# Shaping a minibinder against a Companilactobacillus prebacteriocin

The target is a prebacteriocin from Companilactobacillus, and the surface the binder covers is formed by two helical stretches and the loop between them. Nonpolar side chains lie there among glutamines and lysines, and the loop presents a tyrosine. The binder, a helical minibinder of 85 residues, meets this surface with its second and third helices.

Target sequence: MNDKTEKLMRLVDTAAQEDVVKADKDLYGAMMKAYKDLSEDKNIVSVSGKLSSQINRYLLTHQYKAPKSVVELGQKLQKPIADRWGHVNPMNLG

Starting binder sequence: SLKKVIDAIEKIFKKYGIPEKIFEKVADVVTQILEESTSADAKQFVINTVTAAVADHRIKKFGKTPELPKELAETRAILRKALFN

This is the structural model for those sequences.
């Protein structure tokens, strides 16, 4: 397991400890699944994309308010998604 | 600059008829994100957050129309210009 995966797992664990996250079963469940999948060395791009979608849904349903730890996690999830796209990527088109 | 990004979001939301209350809440979270970091990751998170807000409003009002992908692509392009240029 590499440093990127370990850092992401720590961010997920920190965000999952927030009381407001625990109160949202869909987000909490997504974080627990992401943590388990990362610990099992599953595809980091897929895991990041699924959790990122759940963070977006959380924001939409919670008046765009989230703890700092959830916001930081949301930012860091963007890196694995972008790296998948980087060498053939749509960003070279624009 | 944060002002340039917020102005771009406001123009997008006015174009798509998104209520001012939603704009205010989205502007607040965007400000929080960008005050914590101006990295490429933070800017991409802003793009995704704002684009998701546009998508939510457009889908709730009109459903998933054939025009939606173009509307979201335009939203991303405007935001990318404000954030990276």
């Amino acid at each position: 397991m590499n440093d990127k995966t370990e850092k992401l797992m720590r961010l997920v664990d920190t965000a999952a400890q927030e009381d407001v996250v625990k109160a949202d079963k869909d987000l909490y469940g997504a974080m627990m699944k992401a943590y388990k999948d990362l610990s099992e060395d599953k595809n980091i791009v897929s895991v990041s994309g699924k959790l990122s979608s759940q963070i977006n849904r959380y924001l939409l349903t919670h008046q765009y308010k989230a703890p700092k730890s959830v916001v930081e996690l949301g930012q860091k999830l963007q890196k694995p998604i972008a790296d998948r796209w980087g060498h053939v990527n749509p960003m070279n088109l624009g | 600059s944060l002002k340039k990004v917020i102005d771009a979001i406001e123009k997008i939301f006015k174009k798509y008829g998104i209520p001012e209350k939603i704009f205010e809440k989205v502007a607040d979270v965007v400000t929080q994100i960008l005050e914590e970091s101006t990295s490429a990751d933070a800017k991409q998170f802003v793009i995704n957050t704002v684009t998701a807000a546009v998508a939510d409003h457009r889908i709730k009002k009109f459903g998933k129309t054939p025009e939606l992908p173009k509307e979201l692509a335009e939203t991303r392009a405007i935001l990318r210009k404000a954030l990276f240029n």

All structures and outcomes here are computed, and none has been confirmed by experiment. Each variant is built on the baseline, the best design so far, and compared with it. Replacements are always in the binder.

## The centre of helix 3 and its neighbours

The binding prediction for Phe45 to Ser is a large loss. In the starting design, this helix 3 phenylalanine rests against the target's Ile55, Val71, Gly74, Gln75 and Gln78. Glycine has no side chain, so a ring can lie close to the target helix there. Small, polar serine probably leaves that space unfilled, and the variant has no reliable bound pose.

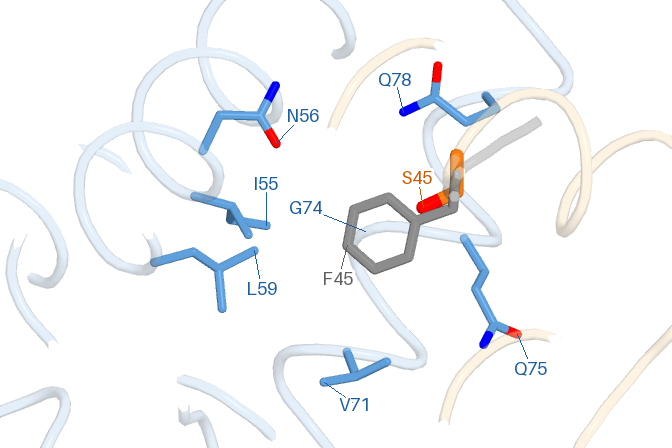
Phe45 to Ser, with the old side chain in gray, the new one in orange and target residues, including Ile55, Val71 and Gly74, in blue. Here and below, any dashes link polar atoms that lie close in one sampled model; the description keeps to bonds found in a majority of the models.

Gln32 to Lys together with Ala53 to Tyr seems to diminish predicted affinity sharply. The binder's Gln32, on helix 2, only grazes the target's Ala66, Lys68 and Val71, while Ala53, on helix 3, sits against the target's Tyr64. A bulky ring may not fit where a methyl group did, but the complex is too uncertain to read, and neither replacement can be blamed alone.

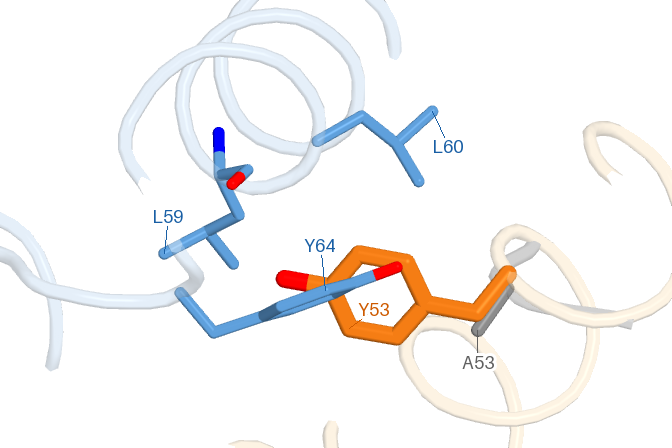
Ala53 to Tyr, laid onto the earlier design's pose beside target Leu59, Leu60 and Tyr64.

For Glu36 to Gln with Phe45 to Asp, the computed outcome is a binder likely much looser than the baseline. The first replacement removes a negative charge from helix 2 beside the target's Lys68, and the second puts one on a largely nonpolar patch. No dependable pose emerges. Losing the ring could be enough to explain this, and the effect of Gln36 remains unknown.

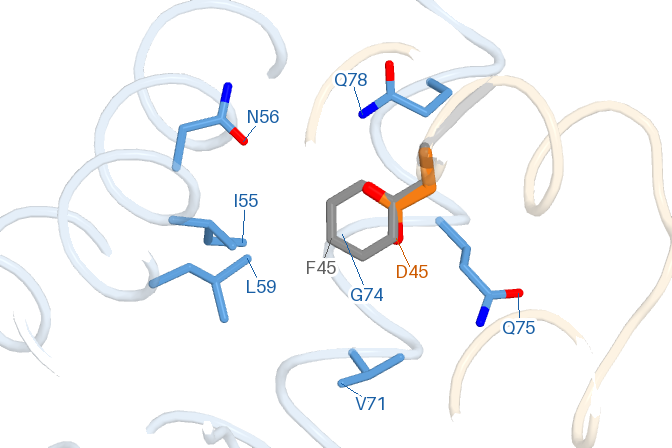
Phe45 to Asp, laid onto the earlier design's pose near target Ile55, Val71 and Gln78.

All told, the Phe45 to Glu variant is predicted to bind the target far more weakly. Glutamate reaches further than aspartate, yet the binder again cannot be placed with confidence. Burying a carboxylate near the target's Val71 and Gly74 would probably strip away its water with little in return.

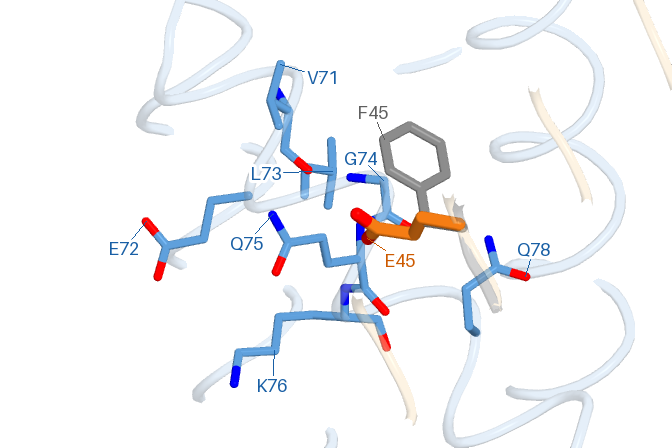
Phe45 to Glu, laid onto the earlier design's pose along target Val71, Gly74, Gln75 and Gln78.

Consider Phe45 to Tyr, which worsens modelled binding greatly. Tyrosine keeps the ring and adds only a hydroxyl, but no trustworthy pose results. One inference is that the site by the target's Ile55 and Gly74 has neither room nor a hydrogen-bond partner for a polar tip.

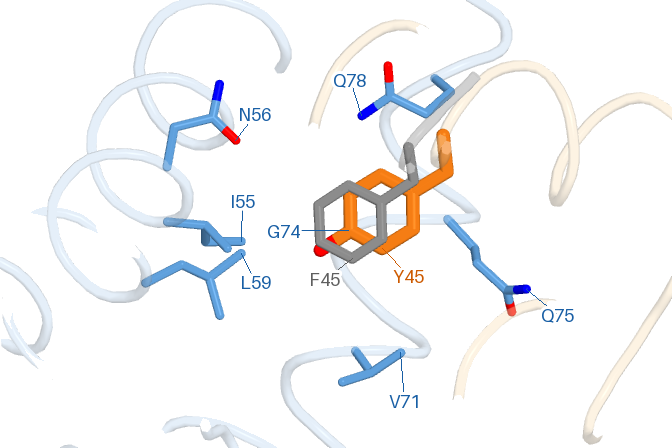
Phe45 to Tyr among target Ile55, Val71, Gly74 and Gln75.

As long as Gln44 to Asn is included, the binder is expected to outbind the baseline. Both amides lie against the target's Gln78 from helix 3, so the contacts do not explain the gain. Asparagine is shorter by a methylene and may give up less freedom on binding. Asn44 is carried forward.

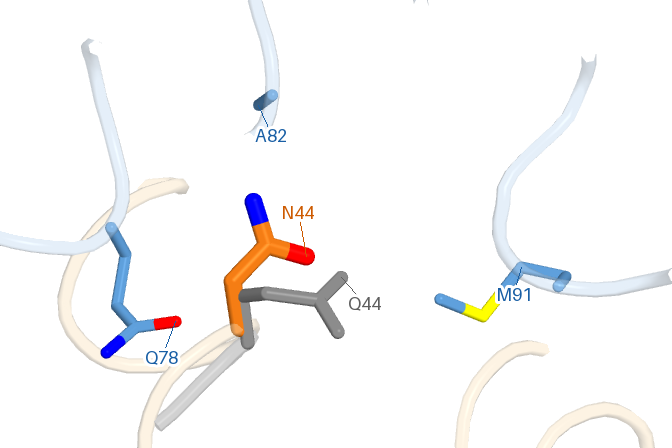
Gln44 to Asn with target Gln78, Ala82 and Met91.

The binding prediction for Thr49 to Phe is essentially no change. On helix 3, threonine touches the target's Tyr64, and phenylalanine reaches its Leu59 as well. Meanwhile the target's Val71 trades contact with the binder's Phe45 for Ile33, and the binder's Lys25 stops packing against the target's Gln63. These shifts may cancel, and Thr49 stays.

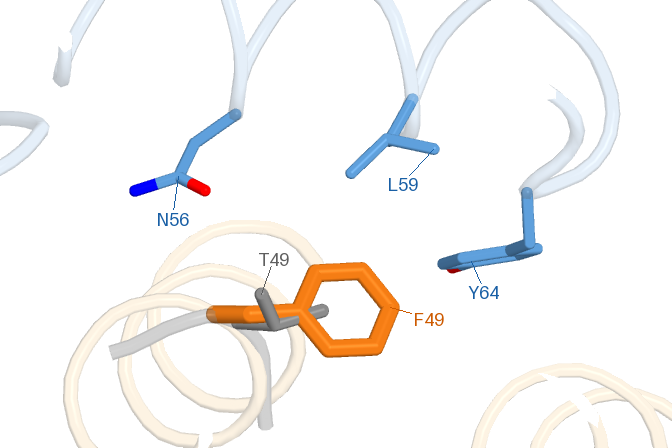
Thr49 to Phe beside target Asn56, Leu59 and Tyr64.

## The rim of the interface

Arg76 to Leu seems to leave predicted affinity intact. This helix 4 arginine only brushes the target's Gly94, and leucine makes no lasting contact. Although the binder's Asp41 picks up packing against the target's Lys79, position 76 appears too peripheral to matter much. The baseline keeps Arg76.

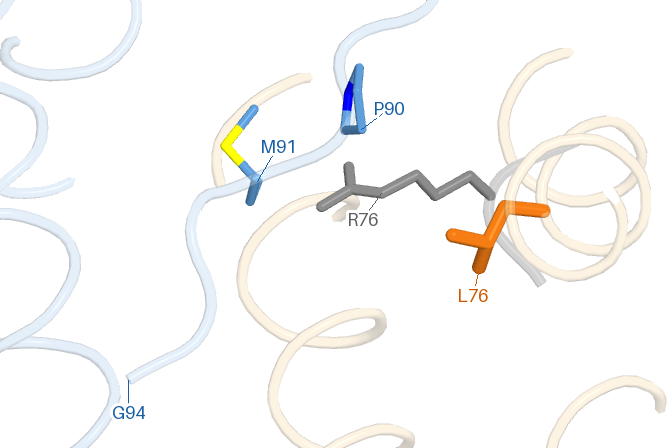
Arg76 to Leu near target Pro90, Met91 and Gly94.

For Lys25 to Gln, the computed outcome is a binder likely tighter than the baseline. From helix 2, lysine lies against the target's loop residues Gln63 and Tyr64 and forms a hydrogen bond with Gln63. Glutamine keeps the packing without that bond, which suggests that a neutral side chain suits this spot well enough to outweigh the loss. Gln25 joins Asn44 in the baseline.

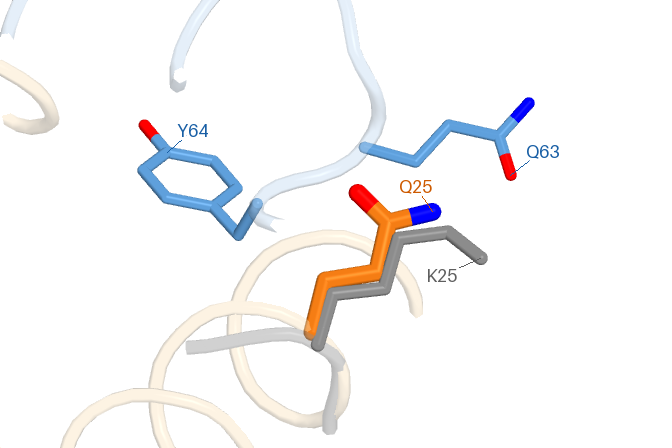
Lys25 to Gln beside target Gln63 and Tyr64.

All told, the Gln25 to Arg variant is modelled as binding the target more weakly. Arginine still meets the target's Gln63 and Tyr64, and the binder's Ile33 gains contact with the target's Val71. With lysine and arginine both ranking below glutamine, a long, positively charged side chain looks less suitable here. Gln25 stays.

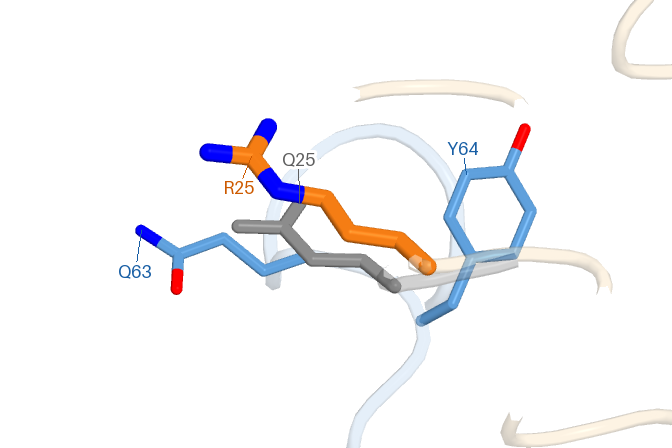
Gln25 to Arg beside target Gln63 and Tyr64.

## Along the face of helices 2 and 3

Consider Phe45 to Val, which is predicted to worsen binding severely. Valine is nonpolar, but short and branched, and probably cannot span the target surface from Ile55 to Gln78 as the ring does. The bound arrangement becomes uncertain. Nonpolar character alone appears insufficient at this position.

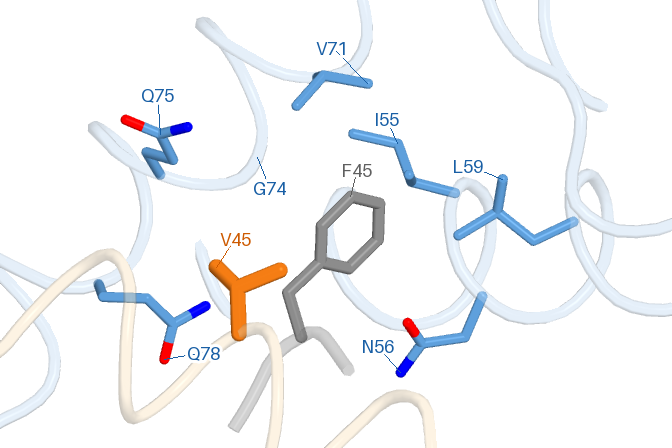
Phe45 to Val among target Ile55, Val71, Gly74 and Gln78.

With Asp56 to Leu included, the binder is expected to fall far below the baseline. Both side chains contact the target's Leu60 from helix 3, so the contacts offer no explanation. Pairing two leucines looks attractive, but aspartate may contribute through its charge or its ease in water.

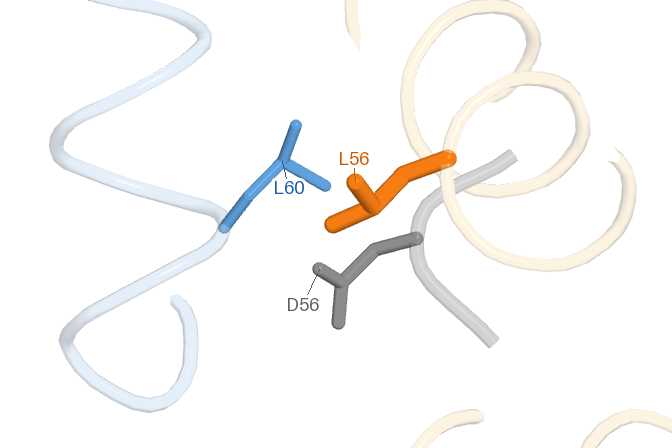
Asp56 to Leu next to target Leu60.

The binding prediction for Val26 to His is a large loss. This helix 2 position touches the target's Tyr64 before and after. Elsewhere, the binder's Ile33 moves from the target's Gln75 to its Val71, which loses contact with the binder's Phe45. The larger, more polar imidazole may fit poorly against the tyrosine and nudge the interface out of place.

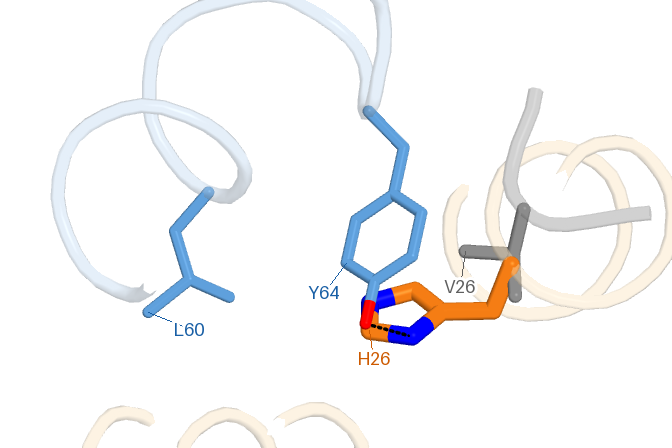
Val26 to His with target Leu60 and Tyr64.

Phe45 to His seems to diminish computed affinity greatly. Histidine offers the patch around the target's Gly74 a flat ring, but one smaller and more polar than phenylalanine's, and no convincing pose is found. Aromatic character alone does not appear to satisfy the site either.

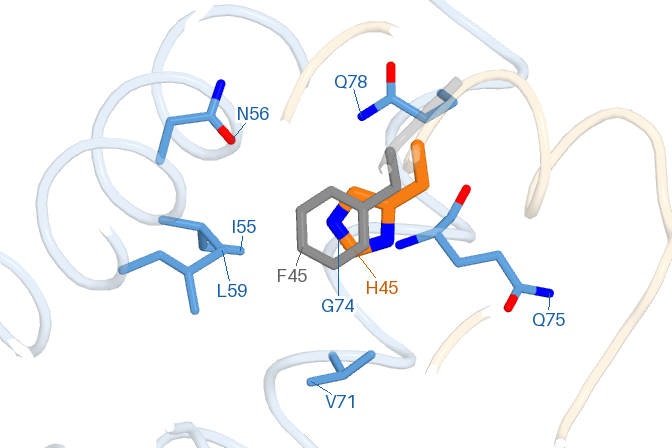
Phe45 to His among target Ile55, Val71, Gly74 and Gln78.

For Ala53 to Arg, the computed outcome is a binder likely far looser than the baseline. Arginine keeps alanine's contact with the target's Tyr64 and adds its Leu60, while the binder's Glu36 gains packing against the target's Lys68. Added contacts need not mean a better fit. Crowding is a plausible cause, and would also fit the earlier variant containing Tyr53.

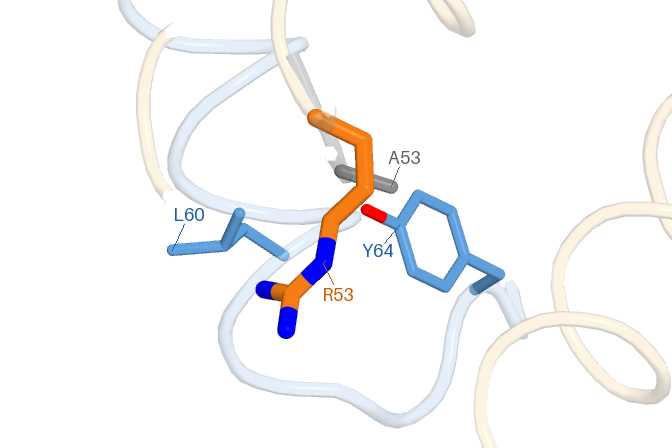
Ala53 to Arg beside target Leu60 and Tyr64.

All told, the Asp41 to Tyr variant is predicted to bind about as well as the baseline. Near the start of helix 3, aspartate lies against the target's Gln78 and Lys79 and forms a hydrogen bond with the Lys79 backbone. Tyrosine gives up that bond and extends the packing to the target's Gln75, which the binder's Ile33 no longer touches. The trade looks even, and Asp41 stays.

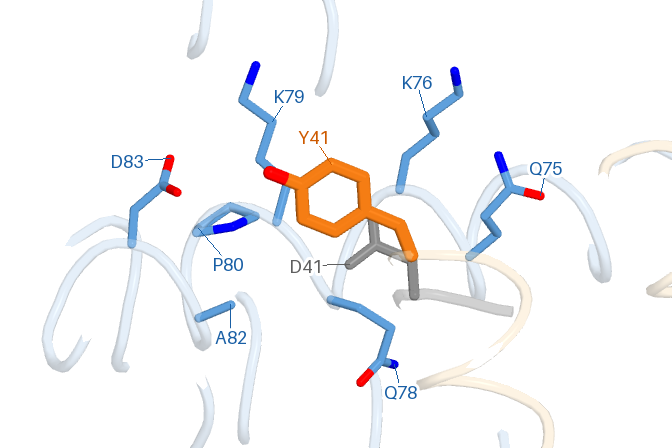
Asp41 to Tyr near target Gln75, Gln78 and Lys79.

## Between the target's loop and its helices

Consider Lys11 to Ser with Val29 to Phe, a pair that improves predicted binding greatly. Position 11, on helix 1, has no persistent target contact with either side chain. On helix 2, Val29 touches the target's Tyr64, while Phe29 reaches both Tyr64 and Leu59, plausibly filling a nonpolar gap.

Neighbouring contacts rearrange too. The binder's Ile33 shifts from target Gln75 to Val71, and its Thr49 shifts its packing from target Tyr64 to Leu59. Its Asp41 gains target Gln75, and its Gln25 loses target Tyr64. The new ring is the likelier cause of the gain, but no variant separates the two replacements. Both are carried forward.

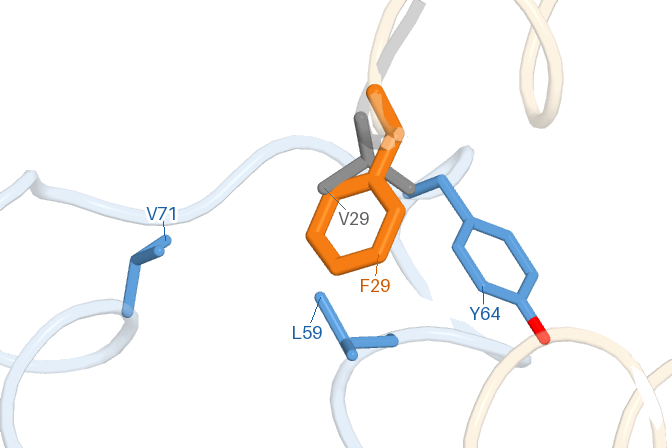
Val29 to Phe with target Leu59, Tyr64 and Val71.

As long as Thr49 to Ile is included, the binder is expected to track the baseline closely. Thr49 now rests on the target's Leu59, and its backbone forms a hydrogen bond with the target's Tyr64. Isoleucine lacks that bond but packs against target Asn56, Leu59 and Tyr64, and the binder's Phe29 gains target Val71. Extra nonpolar bulk here again brings no clear benefit, so Thr49 stays.

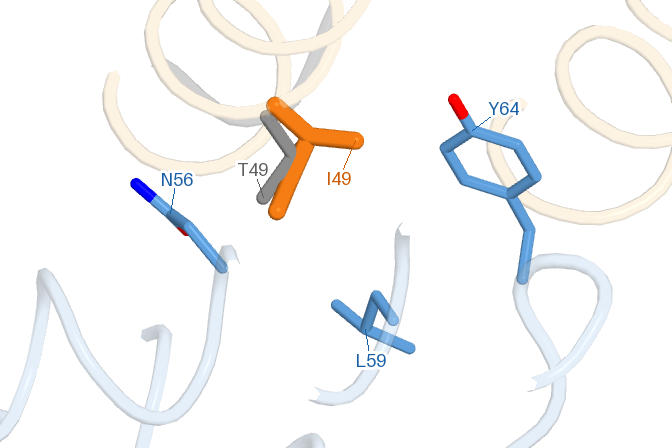
Thr49 to Ile beside target Asn56, Leu59 and Tyr64.

The binding prediction for Phe45 to His, now on the baseline carrying Ser11 and Phe29, is a large loss. This time the pose can be read: histidine keeps the target's Val71, Gly74 and Gln75 but loses Ile55 and Gln78. The binder's Thr49 loses target Leu59 and its backbone bond to target Tyr64. That tyrosine gains packing from the binder's Gln25 and Thr49 but parts from Ala53. A poorer fit at position 45 thus appears to spread across the interface, and Phe45 stays.

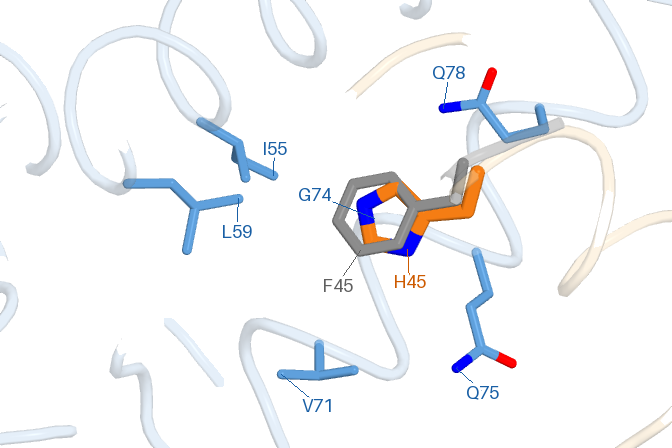
Phe45 to His with target Ile55, Leu59, Val71, Gly74, Gln75 and Gln78.

## The interface as a whole

The best design of the series carries Lys11 to Ser, Lys25 to Gln, Val29 to Phe and Gln44 to Asn. It is predicted to bind far better than the starting design, and its interface is modelled with confidence.

Final binder sequence: SLKKVIDAIESIFKKYGIPEKIFEQVADFVTQILEESTSADAKNFVINTVTAAVADHRIKKFGKTPELPKELAETRAILRKALFN

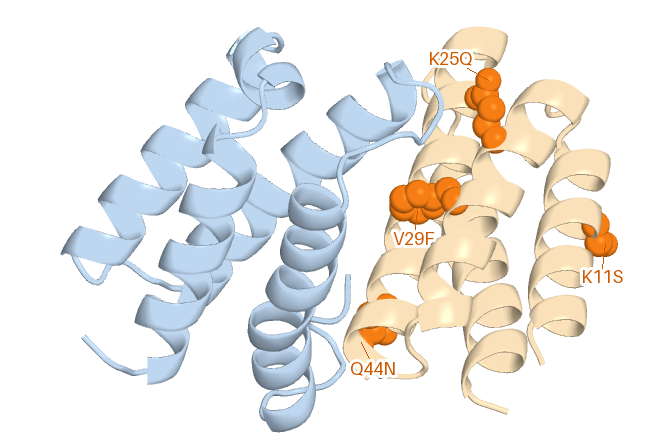
The whole final complex, with the target in pale blue, the binder in pale orange and side chains that differ from the start as orange spheres.

Above all, the predictions favor phenylalanine at binder position 45, lying over the target's Gly74 among Ile55, Val71, Gln75 and Gln78. Every alternative tried there fares far worse, even tyrosine. Around the target's Tyr64 and Leu59, they favor nonpolar binder side chains matched to the available space: valine at 26, alanine at 53 and phenylalanine at 29, though Phe29 is assessed only together with Ser11.

Toward the edges, they favor polar binder residues: neutral Gln25 by target Gln63, short Asn44 by target Gln78, and Asp56 by target Leu60. The final model also has a salt bridge from binder Glu36 to target Lys68 and a hydrogen bond from binder Asn48 to target Gln78, neither tested on its own. Binder positions 41, 49 and 76 tolerate the replacements tried without clear gain. The predictions argue against positive charge at 25, histidine at 26, bulk at 53, leucine at 56 and giving up Phe45.